Q: The target is the phage gp6-like head-tail connector protein: MLTVADVKLYLRIDEDITEDDVFIEESINAAITYIEQMTGKPYIDDPLYRRAVQYMVAHWYENREATSSKTFVHDLPFTLGPLIRHIALSKNYPSEET

The starting minibinder is: MSRKMRTAFRILSELGDDALGMEYEEAIEILKDVVKEAIKKYPEYREEFEKFLKELLKKVAEHKAKQNN

Structure prediction before any mutation:
Amino acid sequence: MLTVADVKLYLRIDEDITEDDVFIEESINAAITYIEQMTGKPYIDDPLYRRAVQYMVAHWYENREATSSKTFVHDLPFTLGPLIRHIALSKNYPSEET
Amino acid sequence: MSRKMRTAFRILSELGDDALGMEYEEAIEILKDVVKEAIKKYPEYREEFEKFLKELLKKVAEHKAKQNN
């Protein structure tokens, strides 16, 4: 499972600096929700799905100066499309139950 | 090299490392797709991205050959 601590390590944020922990936690949850909606595939902690979430969160963190966090799903990293397409089409990911 | 380019190559390198743990065909497909999107976003660096893709694909192929030995 991708955690706030994992993302902080990736972003090179010291563990004792907690000012952005809530932003990072909310971003993780938002990224998972977005990818689940776009792919129809529930999150699993596999390297590719985890990486897609991590790249979204890192992108938003690096661009957090933007004044509107509600619309940051429109400002996505270039890697996301290929990852989403792969997750959506791959038989390795179970479909969401109806 | 611009900051955007350094970030793009860092991301491609990270995905290249992740691809070592994937099935060969899956790894090739994903790396090609990501580089294609990178070129669309930064067409002025097409040559650099194409060169880096060749390096990534070589790395994946060498890793698979090593595992099969």
């Amino acid at each position: 499972m991708l955690t706030v601590a994992d993302v902080k390590l990736y972003l090179r944020i010291d563990e004792d600096i907690t000012e952005d922990d809530v932003f990072i936690e909310e971003s993780i949850n938002a990224a998972i929700t977005y990818i689940e909606q776009m792919t129809g595939k529930p999150y699993i902690d596999d390297p590719l799905y985890r990486r897609a979430v991590q790249y979204m969160v890192a992108h938003w963190y690096e661009n957090r100066e933007a004044t509107s966090s509600k619309t940051f799903v429109h400002d996505l990293p270039f890697t996301l499309g290929p990852l989403i397409r792969h997750i959506a089409l791959s038989k390795n990911y179970p479909s969401e139950e109806t | 090299m611009s900051r955007k380019m350094r970030t793009a190559f860092r991301i491609l390198s990270e995905l290249g490392d992740d691809a070592l743990g994937m099935e060969y065909e899956e790894a090739i497909e994903i790396l090609k797709d990501v580089v294609k999107e990178a070129i669309k976003k930064y067409p002025e660096y097409r040559e650099e991205f194409e060169k880096f893709l060749k390096e990534l694909l070589k790395k994946v192929a060498e890793h698979k050959a090593k595992q099969n030995n």

A: All structures and binding changes here are computed predictions, not laboratory measurements.

Q: What happens in the first step, with Ile11Ser and Leu15Pro in the binder?

A: Predicted binding is far weaker. Both original residues sit in the binder's first helix and rest against the target's Tyr55, while the variant has no reliable placement. Serine offers less nonpolar surface and proline tends to break helices, so either could be responsible. The starting sequence remains the working design.

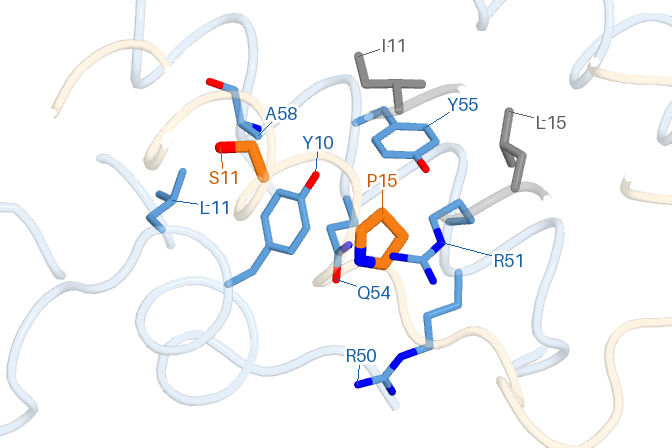
Ile11Ser and Leu15Pro are laid onto the earlier design's pose, with old side chains gray, new ones orange and target residues, including Arg51 and Tyr55, blue. In every panel, a dashed line is a polar contact in that particular model; the text counts only contacts that most of the models share.

Q: What about Ala38Asn, in the second helix?

A: Predicted affinity falls, so alanine stays. Ala38 lies against the target's Phe78, and with asparagine the binding arrangement becomes uncertain. A larger, polar amide probably suits that aromatic neighbor less well than a methyl group does.

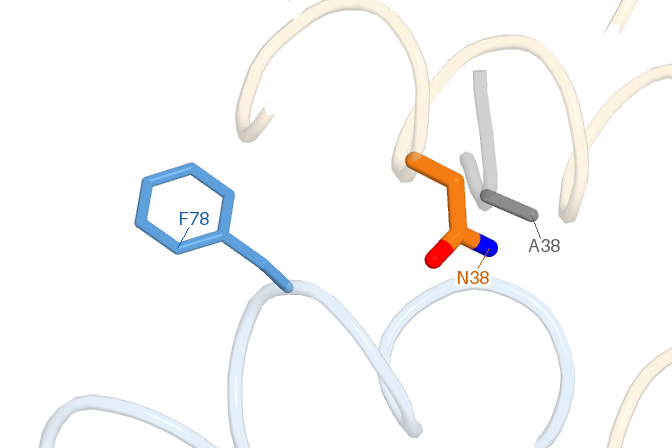
Ala38Asn is shown beside the target's Phe78.

Q: And Leu15Met together with Ala38Arg?

A: Predicted affinity falls steeply, and neither is kept. Leu15 originally meets the target's Tyr55, and Ala38 its Phe78, but the new contacts cannot be assigned with confidence. Methionine is more flexible than leucine, and arginine puts a long, charged chain where a small one sat. Their effects cannot be separated here.

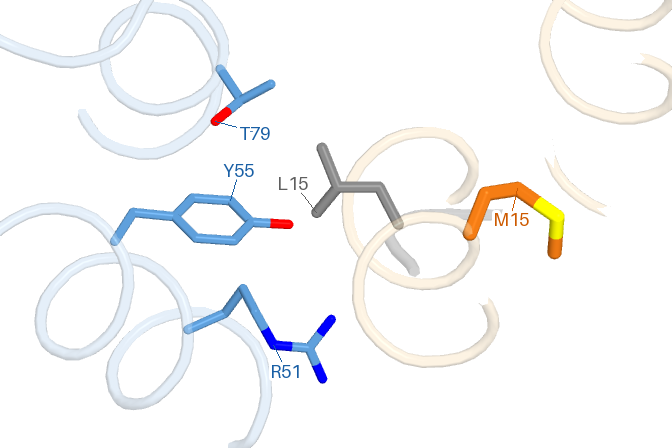
Leu15Met appears with the target's Arg51, Tyr55 and Thr79.

Q: How does Asp18Phe fare?

A: It gives weaker predicted binding and is set aside. Asp18, in the first helix, forms a salt bridge with the target's Arg51. The variant has no dependable pose, but phenylalanine cannot supply that charge pairing, which is a likely reason for the loss.

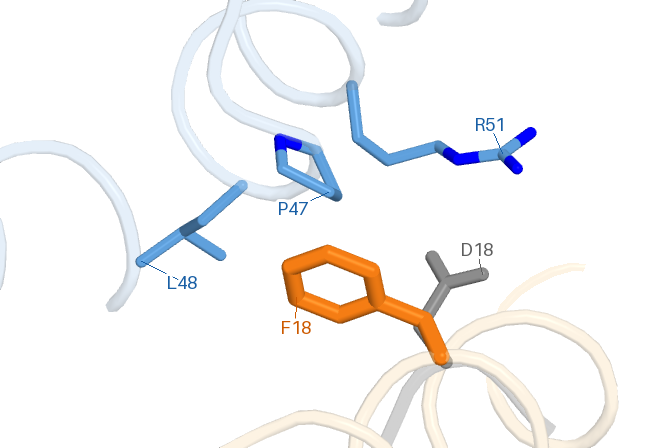
Asp18Phe is drawn near the target's Pro47, Leu48 and Arg51.

Q: What does Ile30Phe do?

A: Predicted binding is stronger, and this becomes the working design. In the second helix, Ile30 touches the target's Leu48 and His86, whereas phenylalanine meets its Pro82, Leu83 and His86. The broad ring seems to cover this largely nonpolar patch well. The binder's Glu37 also gains a salt bridge to the target's Arg85.

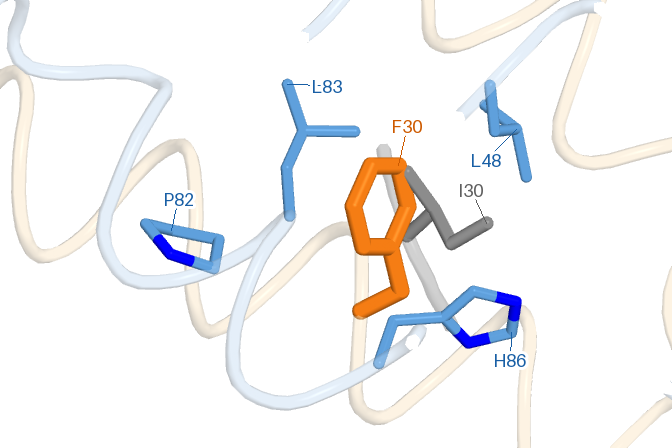
Ile30Phe is shown among the target's Leu48, Pro82, Leu83 and His86.

Q: What if that position then changes again, with Phe30Leu?

A: Predicted affinity is essentially unchanged, and Phe30 stays. Leucine keeps the target's Pro82 and Leu83 as neighbors, while trading His86 for Leu48. The patch apparently accepts either hydrophobic shape, and reaching Pro82 and Leu83 may matter more than having a ring.

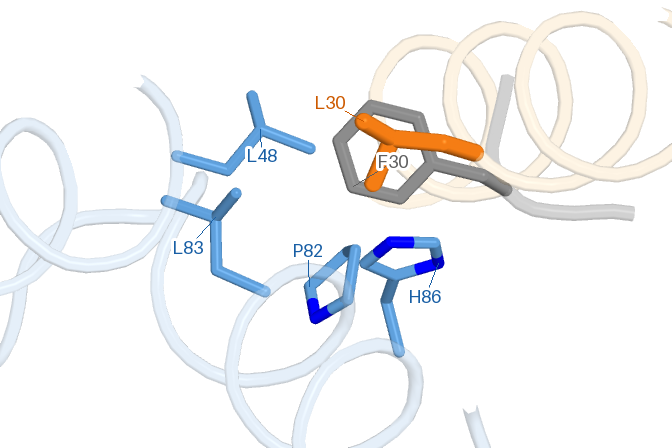
Phe30Leu appears with the target's Leu48, Pro82, Leu83 and His86.

Q: The next step pairs Asp18Lys with Glu37Ile. What follows?

A: Much weaker predicted binding, so both acidic residues stay. Asp18 touches the target's Leu48 and pairs with its Arg51, while Glu37 lies along its Phe78 and Pro82 and pairs with Arg85. The variant cannot be placed reliably. Removing both negative charges and bringing a positive one near Arg51 plausibly explains the result, though each replacement's share is unknown.

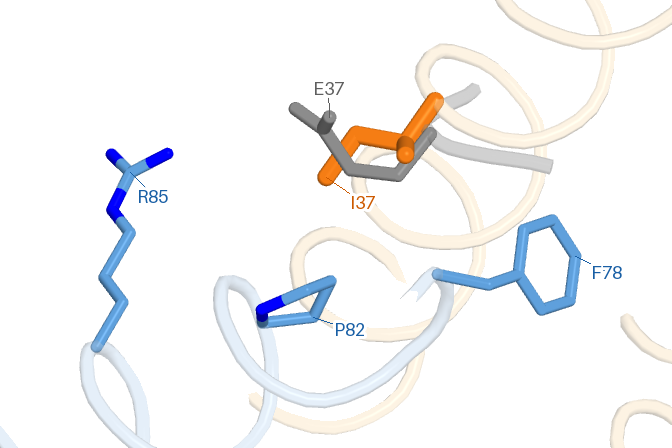
Glu37Ile is drawn with the target's Phe78, Pro82 and Arg85.

Q: What about Ala19Val, in the first helix?

A: Predicted affinity rises sharply, and Val19 joins the working design. Alanine makes no consistent contact, but valine reaches the target's Leu48, probably filling spare room beside that hydrophobic side chain. Other packing appears too: binder Glu14 against target Tyr10, binder Asp18 against target Pro47, and binder Phe30 against target Leu48. The gain comes despite Glu14 losing a salt bridge to the target's Arg51.

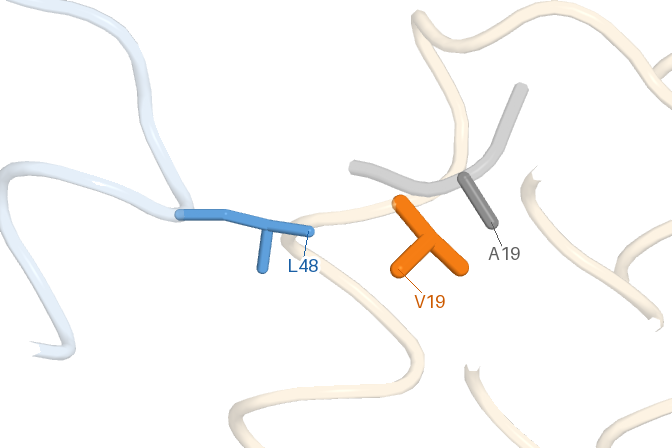
Ala19Val is shown next to the target's Leu48.

Q: How do Ile11Pro and Ala38Arg do together?

A: Predicted binding is far weaker, and the pair is dropped. In the working design, Ile11 contacts the target's Tyr55 and Asp75, and Ala38 its Phe78. No trustworthy arrangement emerges for the variant. Proline may distort the first helix, and arginine may crowd Phe78, but neither is tested alone.

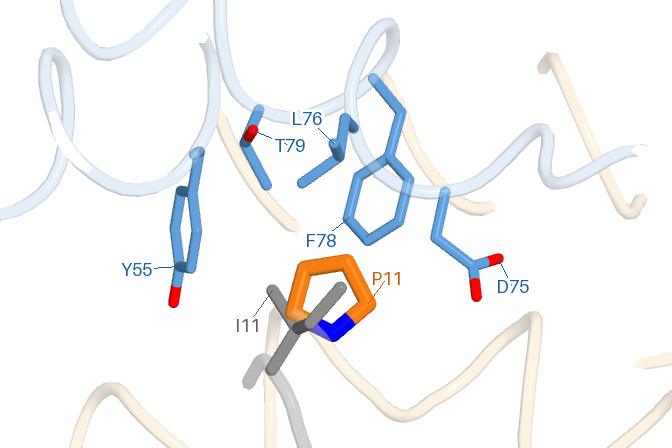
Ile11Pro is laid onto the earlier design's pose near target residues including Tyr55, Asp75 and Phe78.

Q: And Asp33Glu, in the second helix?

A: Predicted affinity falls, so Asp33 is retained. Both side chains touch the target's Pro82 and form a salt bridge with its Arg85. With glutamate, however, the binder's Glu37 loses its own bridge to Arg85. The shorter aspartate may let the two acids share that arginine.

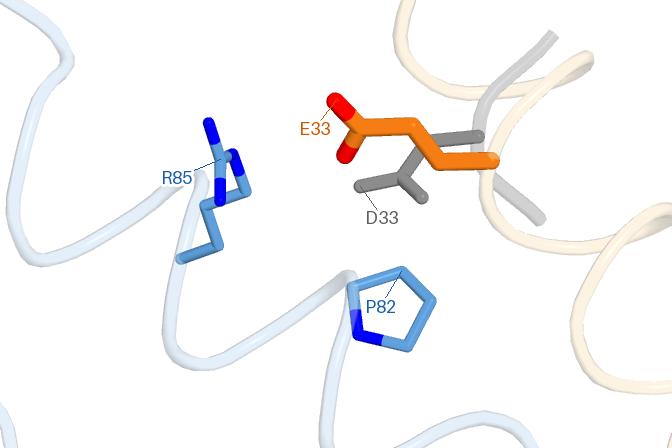
Asp33Glu appears beside the target's Pro82 and Arg85.

Q: What does Asp33Ile do at the same spot?

A: It also weakens predicted binding and is not kept. Isoleucine still touches the target's Pro82 but cannot pair with Arg85, and the binder's Glu37 again loses its bridge. Binder Val34 gains contact with target Thr79, while binder Arg10 loses its hydrogen bond to target Tyr10. Together, these replacements suggest that both charge and length matter at position 33.

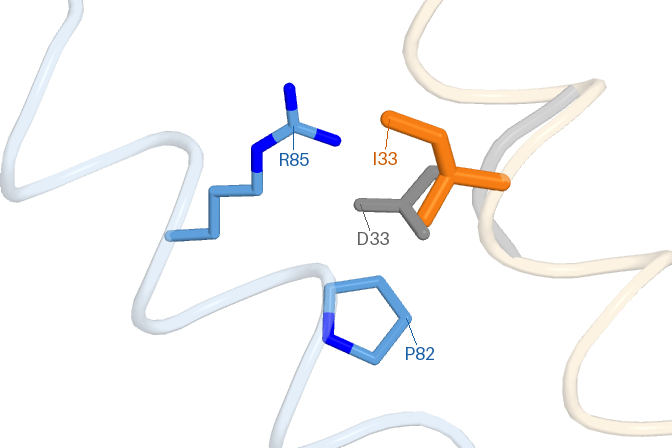
Asp33Ile is drawn with the target's Pro82 and Arg85.

Q: What comes of Phe30Tyr?

A: A large fall in predicted affinity, which leaves Phe30 in place. Its ring now nestles among the target's Leu48, Pro82, Leu83 and His86, whereas the tyrosine variant has no clear pose. Since leucine was tolerated earlier, the likely trouble is the added hydroxyl, which may crowd the patch or be buried without a hydrogen-bond partner.

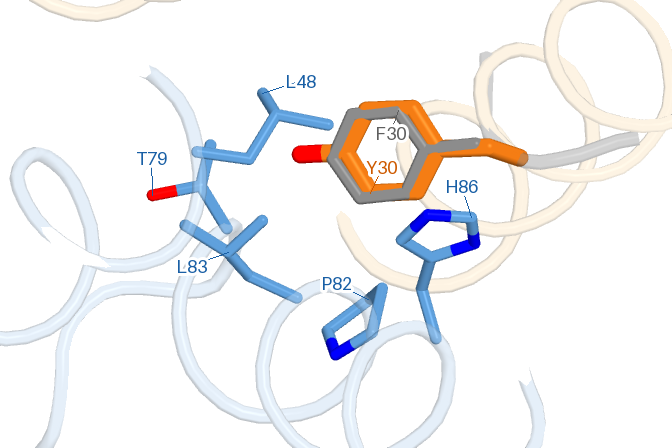
Phe30Tyr is shown among the target's Leu48, Thr79, Pro82, Leu83 and His86.

Q: How about Lys4Arg with Ile11His, both in the first helix?

A: Predicted binding strengthens, and both enter the working design. Neither lysine nor arginine at position 4 holds a lasting contact with the target. His11 gives up isoleucine's contact with the target's Asp75, stays against Tyr55 and adds a backbone hydrogen bond with it. That makes histidine, with its polar ring, the more plausible contributor, but no variant isolates it.

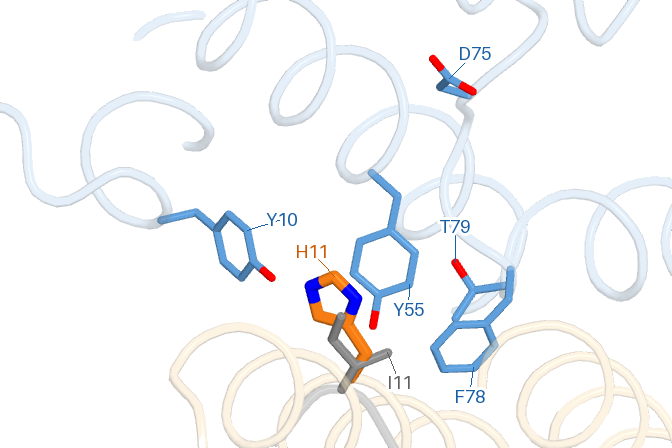
Ile11His appears with target residues including Tyr10, Tyr55 and Asp75.

Q: What happens with Leu15Asn and Asp33Tyr?

A: Predicted affinity drops a long way, and neither carries forward. By now Leu15 sits among the target's Arg51, Tyr55, Thr79 and Leu83, while Asp33 touches its Pro82 and pairs with Arg85. The variant's placement is unresolved. Asparagine would make a well-packed position polar, and tyrosine would remove a charge pair, so both may contribute.

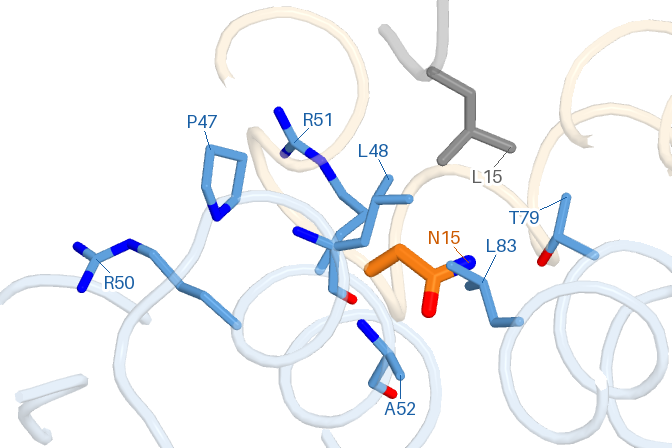
Leu15Asn is laid onto the earlier design's pose near target residues including Arg51, Thr79 and Leu83.

Q: And Leu12Phe?

A: Predicted binding is weaker, so leucine remains. From the first helix, Leu12 leans on the target's Phe78, but phenylalanine keeps no regular contact with the target. The larger, rigid ring perhaps cannot fit where leucine does.

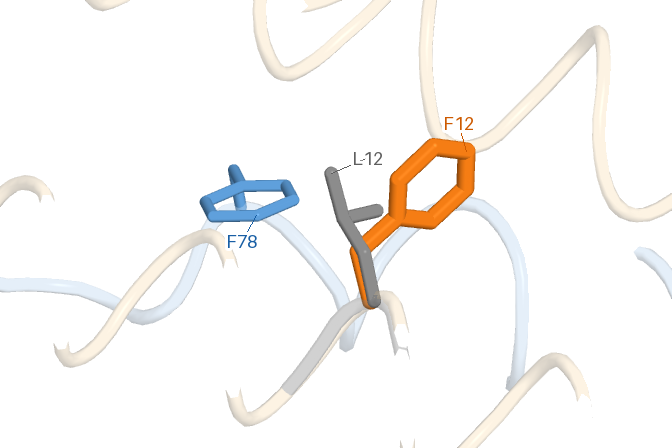
Leu12Phe is drawn with the target's Phe78.

Q: What does the step combining His11Lys and Met22Trp give?

A: Far weaker predicted binding, and the working design is unchanged. Lys11 touches the target's Tyr55 and Thr79 but lacks the backbone hydrogen bond. In the binder's loop, Trp22 keeps methionine's contact with target Leu48 and adds His86. Meanwhile, binder Val19 loses target Leu48, and binder Glu26 loses its hydrogen bond to target Ser90. The binder's Arg10 trades its hydrogen bond to target Tyr10 for simple packing and lies near the target's like-charged Arg12. Crowding by tryptophan and charge repulsion are both possible, but neither replacement can be singled out.

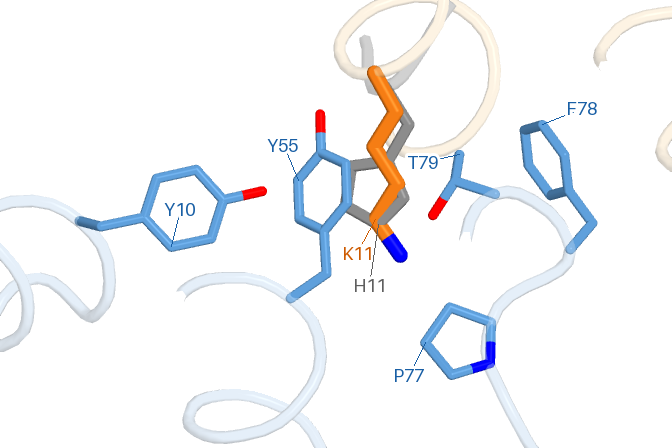
His11Lys is shown with target residues including Tyr10, Tyr55 and Thr79.

Q: How does Val34Ile fare?

A: Predicted affinity falls, and valine stays. In the second helix, Val34 meets the target's Phe78 and Pro82. Isoleucine keeps both and adds Thr79, while the binder's Arg10 loses its hydrogen bond to target Tyr10. The local contacts do not explain the decline, though the extra bulk might shift how the binder sits.

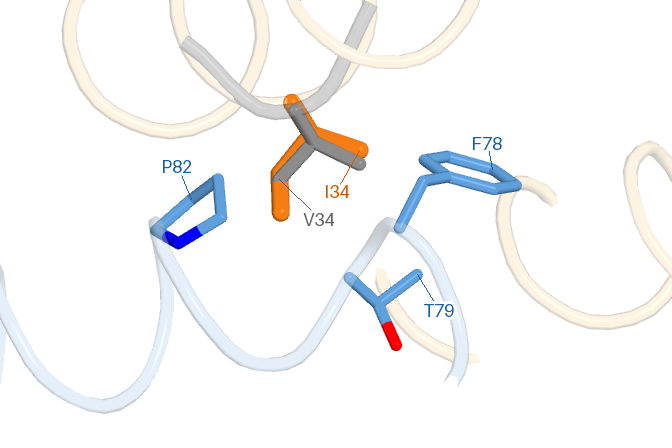
Val34Ile appears with the target's Phe78, Thr79 and Pro82.

Q: Which design comes out best overall?

A: The one carrying Lys4Arg, Ile11His, Ala19Val and Ile30Phe. Its predicted binding is far stronger than that of the start, and its interface is modelled with confidence.

Its sequence is: MSRRMRTAFRHLSELGDDVLGMEYEEAIEFLKDVVKEAIKKYPEYREEFEKFLKELLKKVAEHKAKQNN

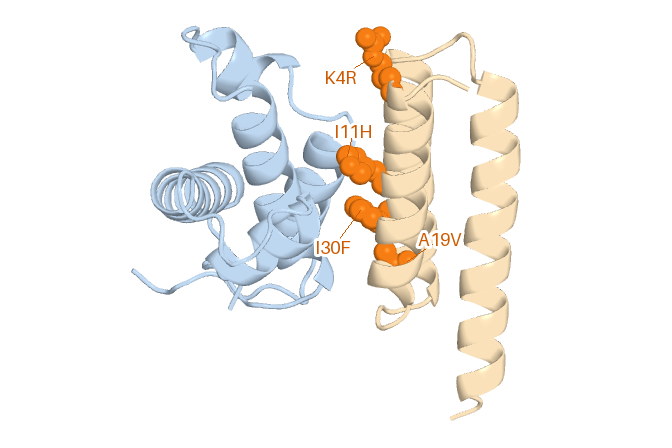
The whole final complex is shown with the target pale blue, the binder pale orange and the side chains that differ from the start as orange spheres.

Q: What does this target want from a binder, then?

A: The predictions favor two helices presenting closely fitted hydrophobic side chains. The target's Leu48 is covered by the binder's Val19 and Met22, along with a nonpolar residue at position 30, phenylalanine or possibly leucine, that also reaches target Pro82 and Leu83. The target's Tyr55 takes the binder's Leu15 and His11, although histidine's benefit is seen only alongside Lys4Arg. Around the target's Phe78, the binder's Leu12, Val34 and Ala38 each do better than the larger residues tried.

At the edges, the predictions favor acids facing the target's arginines: Asp18 for Arg51, and Asp33 with Glu37 for Arg85. The best design also keeps hydrogen bonds from its Arg10 and Glu14 to the target's Tyr10. The things to avoid, by these predictions, are removing those acids, lengthening Asp33, adding a hydroxyl at position 30, adding bulk around the target's Phe78 and, probably, putting proline in the first helix.